Mutating a Minibinder Against a Bacterial GYD Domain-Containing Protein

The starting design is an 84-residue helical minibinder lying across a helix of its target, a bacterial GYD domain-containing protein. All structures and binding outcomes here come from computer prediction, and none has been measured experimentally.

Target: MAHYLVQASYTSGSWATQIKDPQNRIEQVGKMFAAKGIKFLCGFYSFGKYDICFIAEGPDNPTMASALIAAGAGGALSKMHTTVLMTPEEGLEAIKAAGSVEYRPPGS

Starting design: DDENLSLEEAEKAFREALKEVQEAVGFDEEFVQEVINYVLSGSKKIVKDFGEFLEGVEFESEENKRMYKRLYRAMKRLNKKLNQ

Modelled complex:
């Protein structure tokens, strides 16, 4: 399973629409992704640089990447920052792999 | 057929189309690089899934629609050459 932290902002047009007809936009995005086996593990509105954040789980990274690129087409979200997440076990494996590449300063 | 575009030309077209989407939507560089890596690996799945997600999208504008269709066409063309 692949995991992503997604942080994004609504466009000004999306905010105007929500003010006139408030909806849980995180839930609506979740329905679009569910057909491909993508689950929202949690989602929140946020202060600061972004307006929303969520953690999603899906079958593999290509599926997740496809869904996230496509989510931008609707124009509801902008400033999308995605972070591939790892379980603690996956993270340890990645750290071990990175440590196997030794940095050698000039003249070593 | 493939004589009209080299692999290098198909890759350039894909990168240019993806950059346009990146700038319009605001995707971060790390995510865009991950997308590039999957597409250049020859993954048929990322292309297929992307096309299917786009079928369900209500595009914000004709400009967004043209931009995303251009990206999808470039991904398909590049994927075909990578898998020949």
């Amino acid at each position: 399973m692949a995991h992503y932290l997604v942080q994004a902002s609504y466009t000004s047009g999306s905010w105007a629409t929500q003010i006139k007809d408030p909806q849980n936009r995180i839930e609506q995005v979740g329905k679009m992704f569910a057909a491909k086996g993508i689950k929202f593990l949690c989602g929140f509105y946020s202060f600061g640089k972004y307006d929303i954040c969520f953690i999603a789980e899906g079958p593999d990274n290509p599926t997740m990447a496809s869904a996230l690129i496509a989510a931008g087409a609707g124009g509801a979200l902008s400033k999308m920052h995605t972070t591939v997440l790892m379980t603690p076990e996956e993270g340890l494996e990645a750290i071990k792999a990175a440590g196997s590449v030794e940095y050698r300063p000039p003249g070593s | 057929d493939d004589e009209n575009l080299s692999l290098e030309e198909a890759e350039k077209a894909f990168r240019e189309a993806l950059k346009e989407v990146q700038e319009a939507v605001g995707f971060d560089e790390e995510f865009v690089q991950e997308v590039i890596n999957y597409v250049l690996s020859g993954s048929k799945k990322i292309v297929k899934d992307f096309g299917e997600f786009l079928e369900g999208v209500e595009f914000e504008s004709e400009e967004n629609k043209r931009m995303y269709k251009r990206l999808y066409r470039a991904m398909k063309r590049l994927n075909k050459k990578l898998n020949q």

The target helix runs from Asn61 to Ala73, and the binder's Phe27, Phe31, Val35, Phe50, Phe53 and Tyr68 cover its largely nonpolar face, around Ile69 and Ala70. On one side, binder residues 25 to 28 hydrogen-bond to the target backbone at Lys79, Met80 and Thr82. On the other, the binder's third helix makes polar contacts with the target's Lys36 and Thr63.

1. F31Y adds a hydroxyl to binder Phe31, which rests against the target's Ala65, Leu68, Ile69 and Thr82. What is modeled is a single added oxygen, and it appears to impair binding. The mutant cannot be placed reliably on the target. This mostly nonpolar site probably offers a hydroxyl neither room nor a good partner.

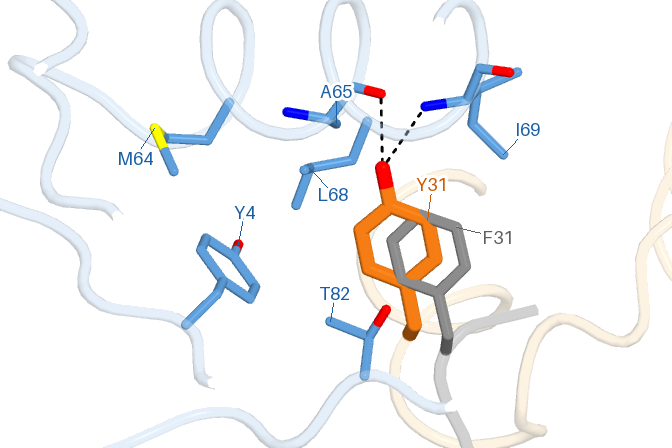
F31Y near target Ala65, Leu68, Ile69 and Thr82, with the old side chain gray, the new one orange and target residues blue. Only one of the repeated predictions is pictured each time, with dashes for its possible hydrogen bonds; the text follows the consensus of the predictions, so the two can differ.

2. D49L replaces binder Asp49, which hydrogen-bonds to target Thr63. Predicted binding resembles that of the best design so far, still the starting one, and the mutation is not kept. Leucine lies against Thr63, but the hydrogen bonds to that threonine from binder positions 49 and 45 are gone. Nonpolar contact may roughly repay their loss.

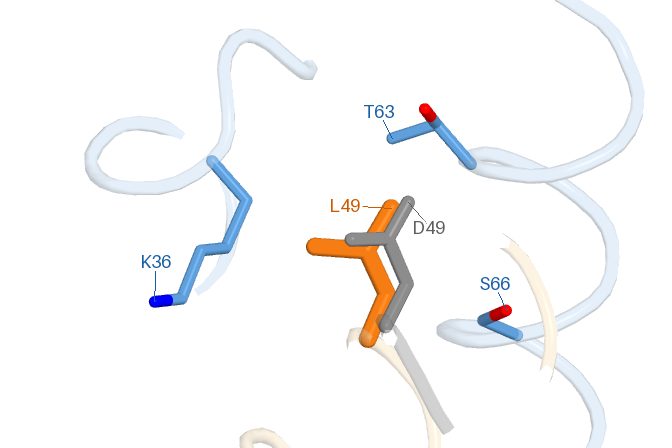
D49L with target Lys36, Thr63 and Ser66.

3. K12E+F27S+F53L+K65E reverses two binder charges away from the interface and changes two rings within it. Phe27 touches the target's Leu68, Ile69 and Met80, and Phe53 its Lys36, Ser66, Ala67 and Ala70. The mutant's computed binding underperforms the best design so far, and no dependable complex emerges. A small polar serine at 27 plausibly leaves a hydrophobic patch uncovered, although the four effects cannot be separated.

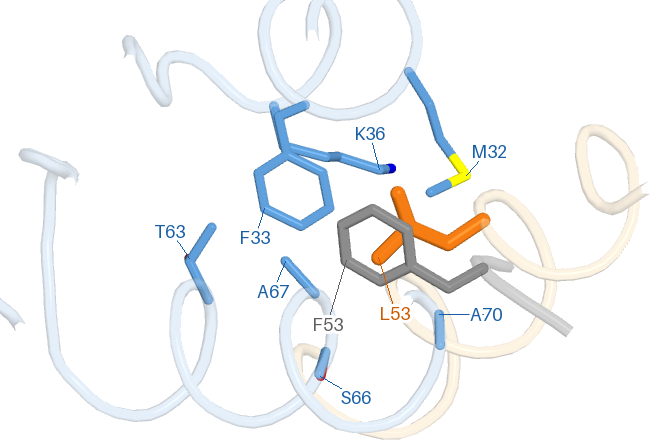
F53L with target Phe33, Lys36, Ser66, Ala67 and Ala70.

4. Y38S+F53T+Y68Q exchanges three binder rings for polar side chains. Besides Phe53, these are Tyr38, which meets target Asn61 and Pro62, and Tyr68, which hydrogen-bonds to the backbone of target Ile69 and Ala73. After these mutations, the binder is predicted to bind more loosely, and its placement is uncertain. Losing so much nonpolar surface along the target helix is a likely cause.

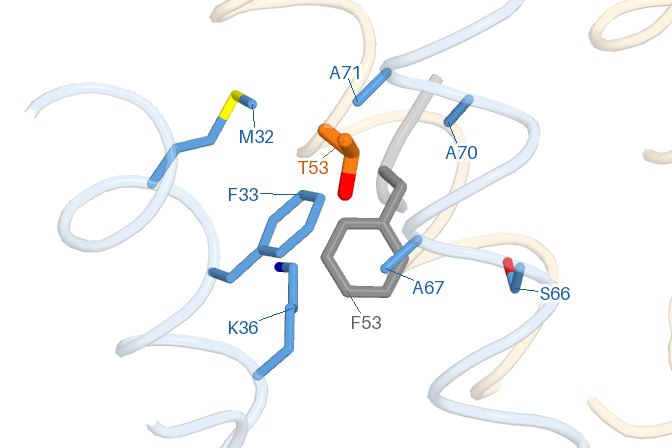
F53T with target Lys36, Ser66, Ala67 and Ala70.

5. D28L+N64V alters binder Asp28, which touches target His81 and hydrogen-bonds to the backbone of Met80 and Thr82, and binder Asn64, which grazes target Gly72, Ala73 and Gly75. In the model, the pair appears to impair binding. Val64 contacts Ala73 and Leu28 still touches His81, but both hydrogen bonds from position 28 disappear. Their loss probably matters, though Val64 may share the responsibility.

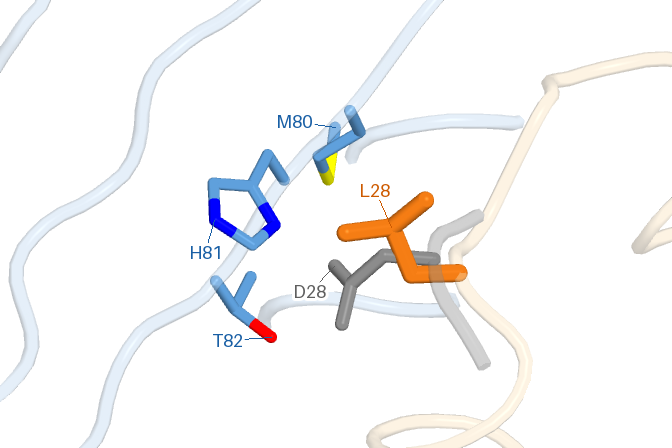
D28L with target Met80, His81 and Thr82.

6. V25I+E58P enlarges binder Val25, which touches target Gly72 and pairs backbones with Lys79, and replaces binder Glu58, at the fringe near target Ala73 and Gly74. Binding is predicted to resemble that of the best design so far, and neither mutation is retained. Ile25 preserves both interactions, perhaps because it branches at the beta carbon as valine does. Pro58 stays peripheral, while binder Glu60 trades its contacts with target Ala73 and Gly75 for a salt bridge to target Arg25.

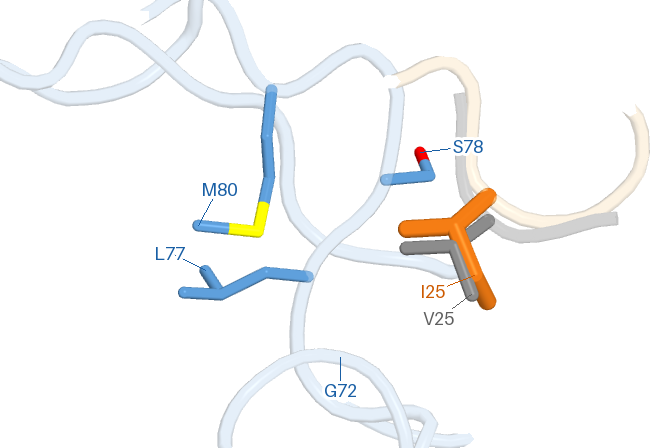
V25I with target Gly72, Leu77, Ser78 and Met80.

7. V25Y+F53S+E60T changes binder Val25 beside target Gly72, binder Phe53 over target Ala67 and Ala70, and binder Glu60, whose backbone bonds to that of target Ala73. The mutant's modeled binding underperforms the best design so far. With no trustworthy structure to inspect, crowding by Tyr25 and a gap left by Ser53 are only plausible explanations.

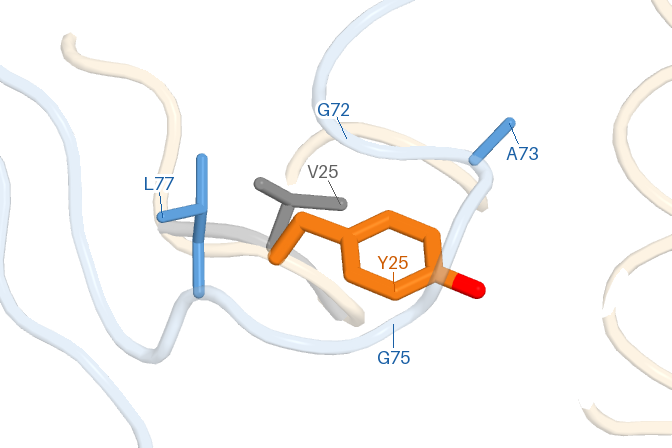
V25Y with target Gly72, Ala73, Gly75 and Leu77.

8. V25L alone changes the binder valine that sits between target Gly72 and Lys79. After this mutation, the binder is expected to bind more loosely, and the model finds no convincing arrangement for it. Leucine has the same atoms as the tolerated isoleucine, so shape seems to matter. Beta branching may suit the extended backbone that pairs with Lys79, or simply fit the space better.

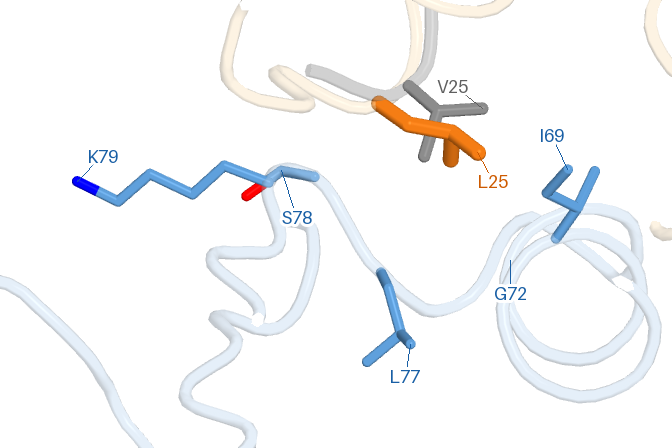
V25L with target Ile69, Gly72, Leu77 and Lys79.

9. E52G removes the side chain of binder Glu52, which forms a salt bridge with target Lys36. The modeled change appears to leave binding unaffected, and it is not adopted. Glycine hardly reaches Lys36, so the bridge probably contributes little, as is common when water competes for both charges.

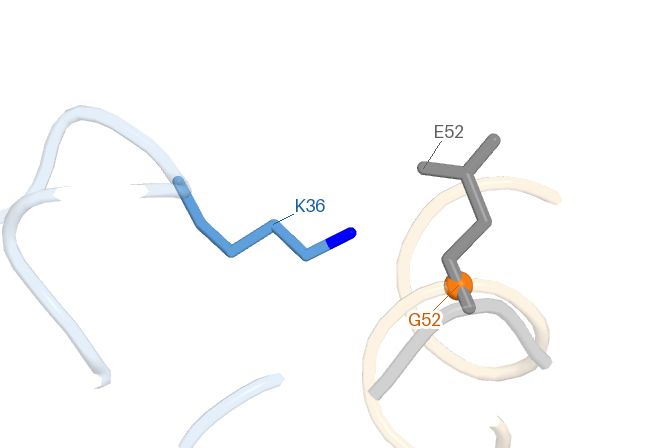
E52G with target Lys36.

10. D49V puts valine in place of the binder aspartate bonded to target Thr63. Predicted binding surpasses that of the starting design, making this the best design so far. Val49 fits against both Thr63 and Ser66 of the target, whereas leucine engages only Thr63. A compact nonpolar group may fill this spot well enough to outweigh the lost hydrogen bonds.

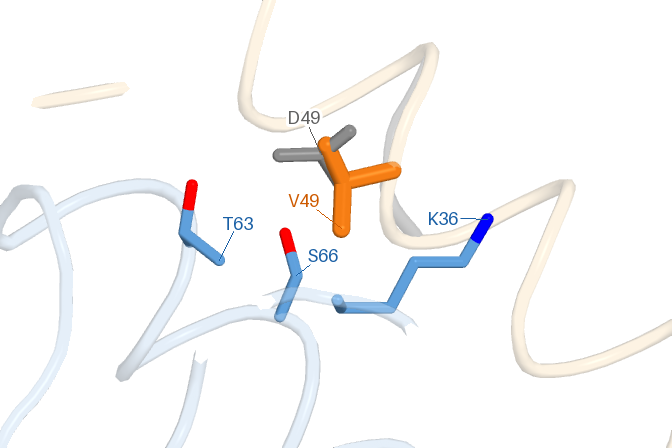
D49V with target Lys36, Thr63 and Ser66.

11. V25W+D28F+F59W introduces bulky rings at three binder sites: Val25 by target Gly72, Asp28 along target residues 80 to 82, and Phe59 on target Ala73. The mutant's computed binding underperforms the best design so far by a wide margin, with no credible docking. The rings may crowd the backbone pairing, and phenylalanine cannot reproduce the aspartate's bond to Thr82, but no single mutation can be blamed.

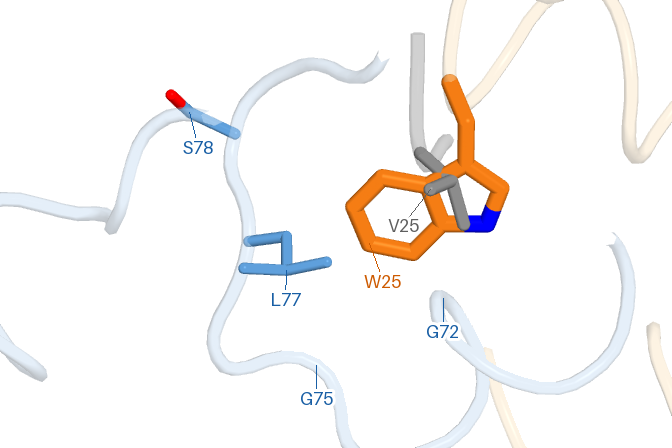
V25W with target Gly72, Gly75, Leu77 and Ser78.

12. D2L+F27M+F53L+M67A changes binder Asp2 and Met67, neither in steady contact with the target, together with Phe27, on target Leu68, Ile69 and Met80, and Phe53, which spans target Phe33, Lys36, Ser66, Ala67 and Ala70. After these mutations, the binder is predicted to bind more tightly, and all four are carried forward. Met27 keeps Ile69 and Met80, and Leu53 keeps Lys36, Ala67 and Ala70. Both sites evidently accept nonaromatic hydrophobic residues, suggesting that F53L is not the main liability in mutant 3. The contacts do not explain the gain itself.

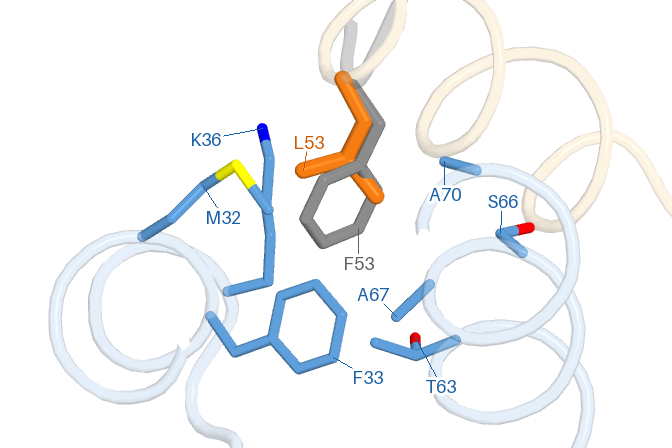
F53L with target Phe33, Lys36, Ser66, Ala67 and Ala70.

13. D1S+E34Q removes two negative charges from the binder: Asp1, which has no lasting target contact, and Glu34, which hydrogen-bonds to target Tyr4. As modeled, the pair appears to enhance binding, and the mutant becomes the best design so far. Yet Ser1 remains outside the interface, and Gln34 only brushes target Tyr4 and Val84. Reduced charge might help, but the contacts offer no clear reason.

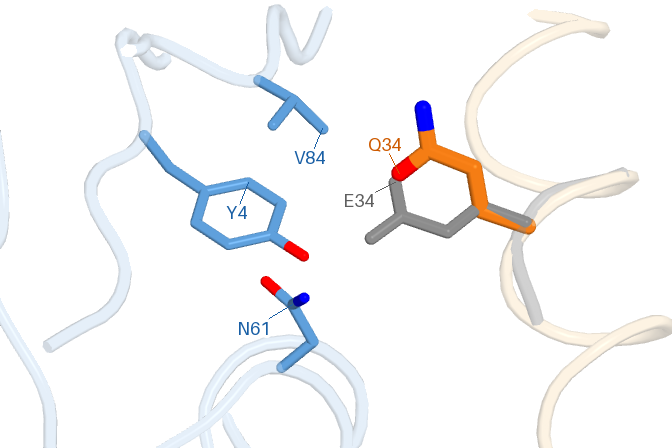
E34Q with target Tyr4, Asn61 and Val84.

14. N64R lengthens binder Asn64, which lightly touches target residues 72 to 75. Binding is predicted to resemble that of the best design so far, which stays unchanged. Arg64 hydrogen-bonds to the backbone of target Gly72 and leans on Ala73. Losses elsewhere, including the contact of binder Val25 with target Leu77, may cancel the benefit.

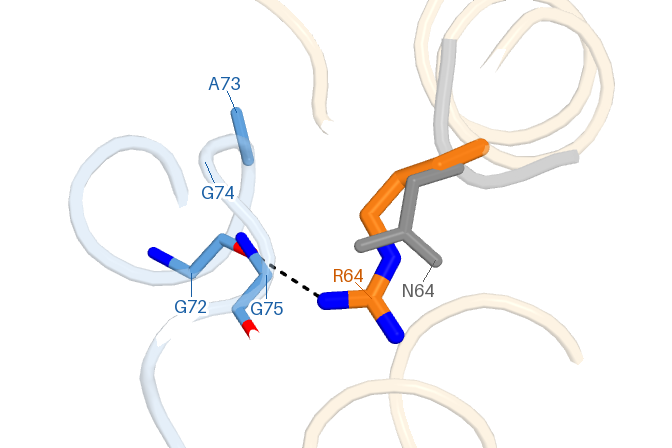
N64R with target Gly72, Ala73, Gly74 and Gly75.

15. D28N+Y38L+N64R combines that arginine with mutations of binder Asp28, bonded to target Met80 and Thr82, and binder Tyr38, which hydrogen-bonds to target Asn61 and touches Ala65. The mutant's predicted binding outperforms the best design so far, and all three mutations are kept. Asn28 retains the aspartate's interactions without its charge, Leu38 covers target Asn61 and Pro62, and Arg64 again bonds to Gly72. Binder Gln34 also gains a hydrogen bond to target Tyr4. Since N64R alone makes little difference, the gain probably involves one or both of its companions.

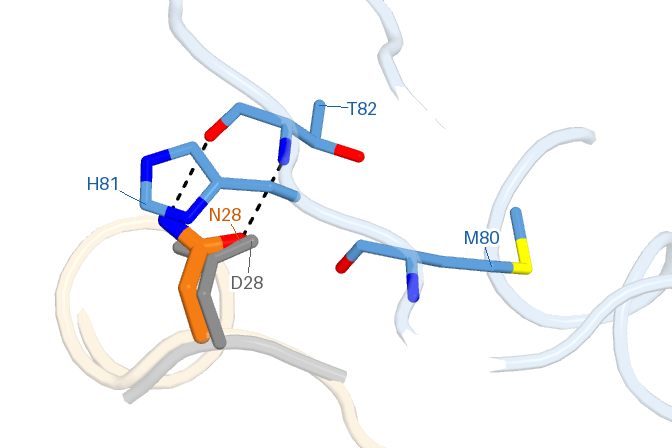
D28N with target Met80, His81 and Thr82.

16. I46A+E52W shrinks binder Ile46, which touches target Pro62 and bonds through its backbone to Ser66, and replaces the binder glutamate paired with target Lys36. After these mutations, the binder is expected to bind far more loosely, and no reliable complex is obtained. Mutant 9 suggests that the salt bridge is dispensable, so a cavity at 46 or the bulk of Trp52 is the likelier cause.

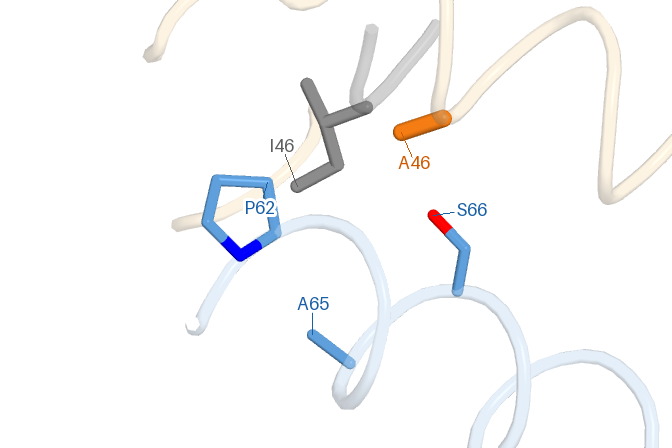
I46A with target Pro62, Ala65 and Ser66.

17. N28T+Q34S changes binder Asn28, bonded to the backbone of target Met80 and Thr82, and binder Gln34, bonded to target Tyr4. In the model, the pair appears to impair binding severely. Thr28 keeps the Met80 bond and gains one to His81 but loses Thr82, while Ser34 loses steady contact with the target. Binder Val25 also releases target Lys79, and binder Met27 leaves Ile69. This whole edge seems to loosen, though either mutation could be responsible.

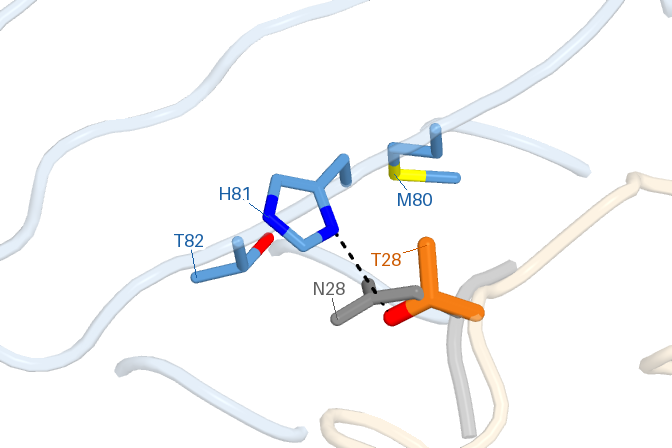
N28T with target Met80, His81 and Thr82.

The best design overall is mutant 15, which carries D1S+D2L+F27M+D28N+E34Q+Y38L+D49V+F53L+N64R+M67A. Its interface is modeled with confidence, and its predicted binding is far better than that of the starting design.

Final design: SLENLSLEEAEKAFREALKEVQEAVGMNEEFVQQVINLVLSGSKKIVKVFGELLEGVEFESEERKRAYKRLYRAMKRLNKKLNQ

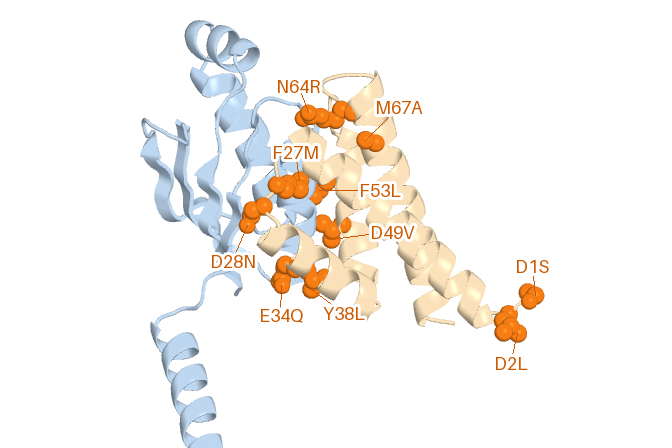
The final complex, with the target pale blue, the binder pale orange and side chains that differ from the start shown as orange spheres.

The predictions favor a binder that covers the target helix with well-fitted nonpolar side chains. Binder Met27, Phe31, Val35, Phe50 and Tyr68 surround target Ile69, Leu38 and Ile46 meet target Pro62, and Leu53 covers target Ala67 and Ala70. Beside target Thr63 and Ser66, binder position 49 does best with valine, ahead of leucine or aspartate. The salt bridge from binder position 52 to target Lys36 appears optional.

The predictions also favor keeping binder residues 25 to 28 hydrogen-bonded along the target backbone from Lys79 to Thr82. That goes with a beta-branched valine or isoleucine at 25, and an asparagine or aspartate at 28 that can reach Thr82. The clearest things to avoid are tyrosine at binder position 31 and leucine at 25, each unfavorable alone. Evidence from combined mutations also argues against large rings at 25, small polar residues at 27 or 53, leucine, phenylalanine or threonine at 28, and shorter side chains at 34 or 46.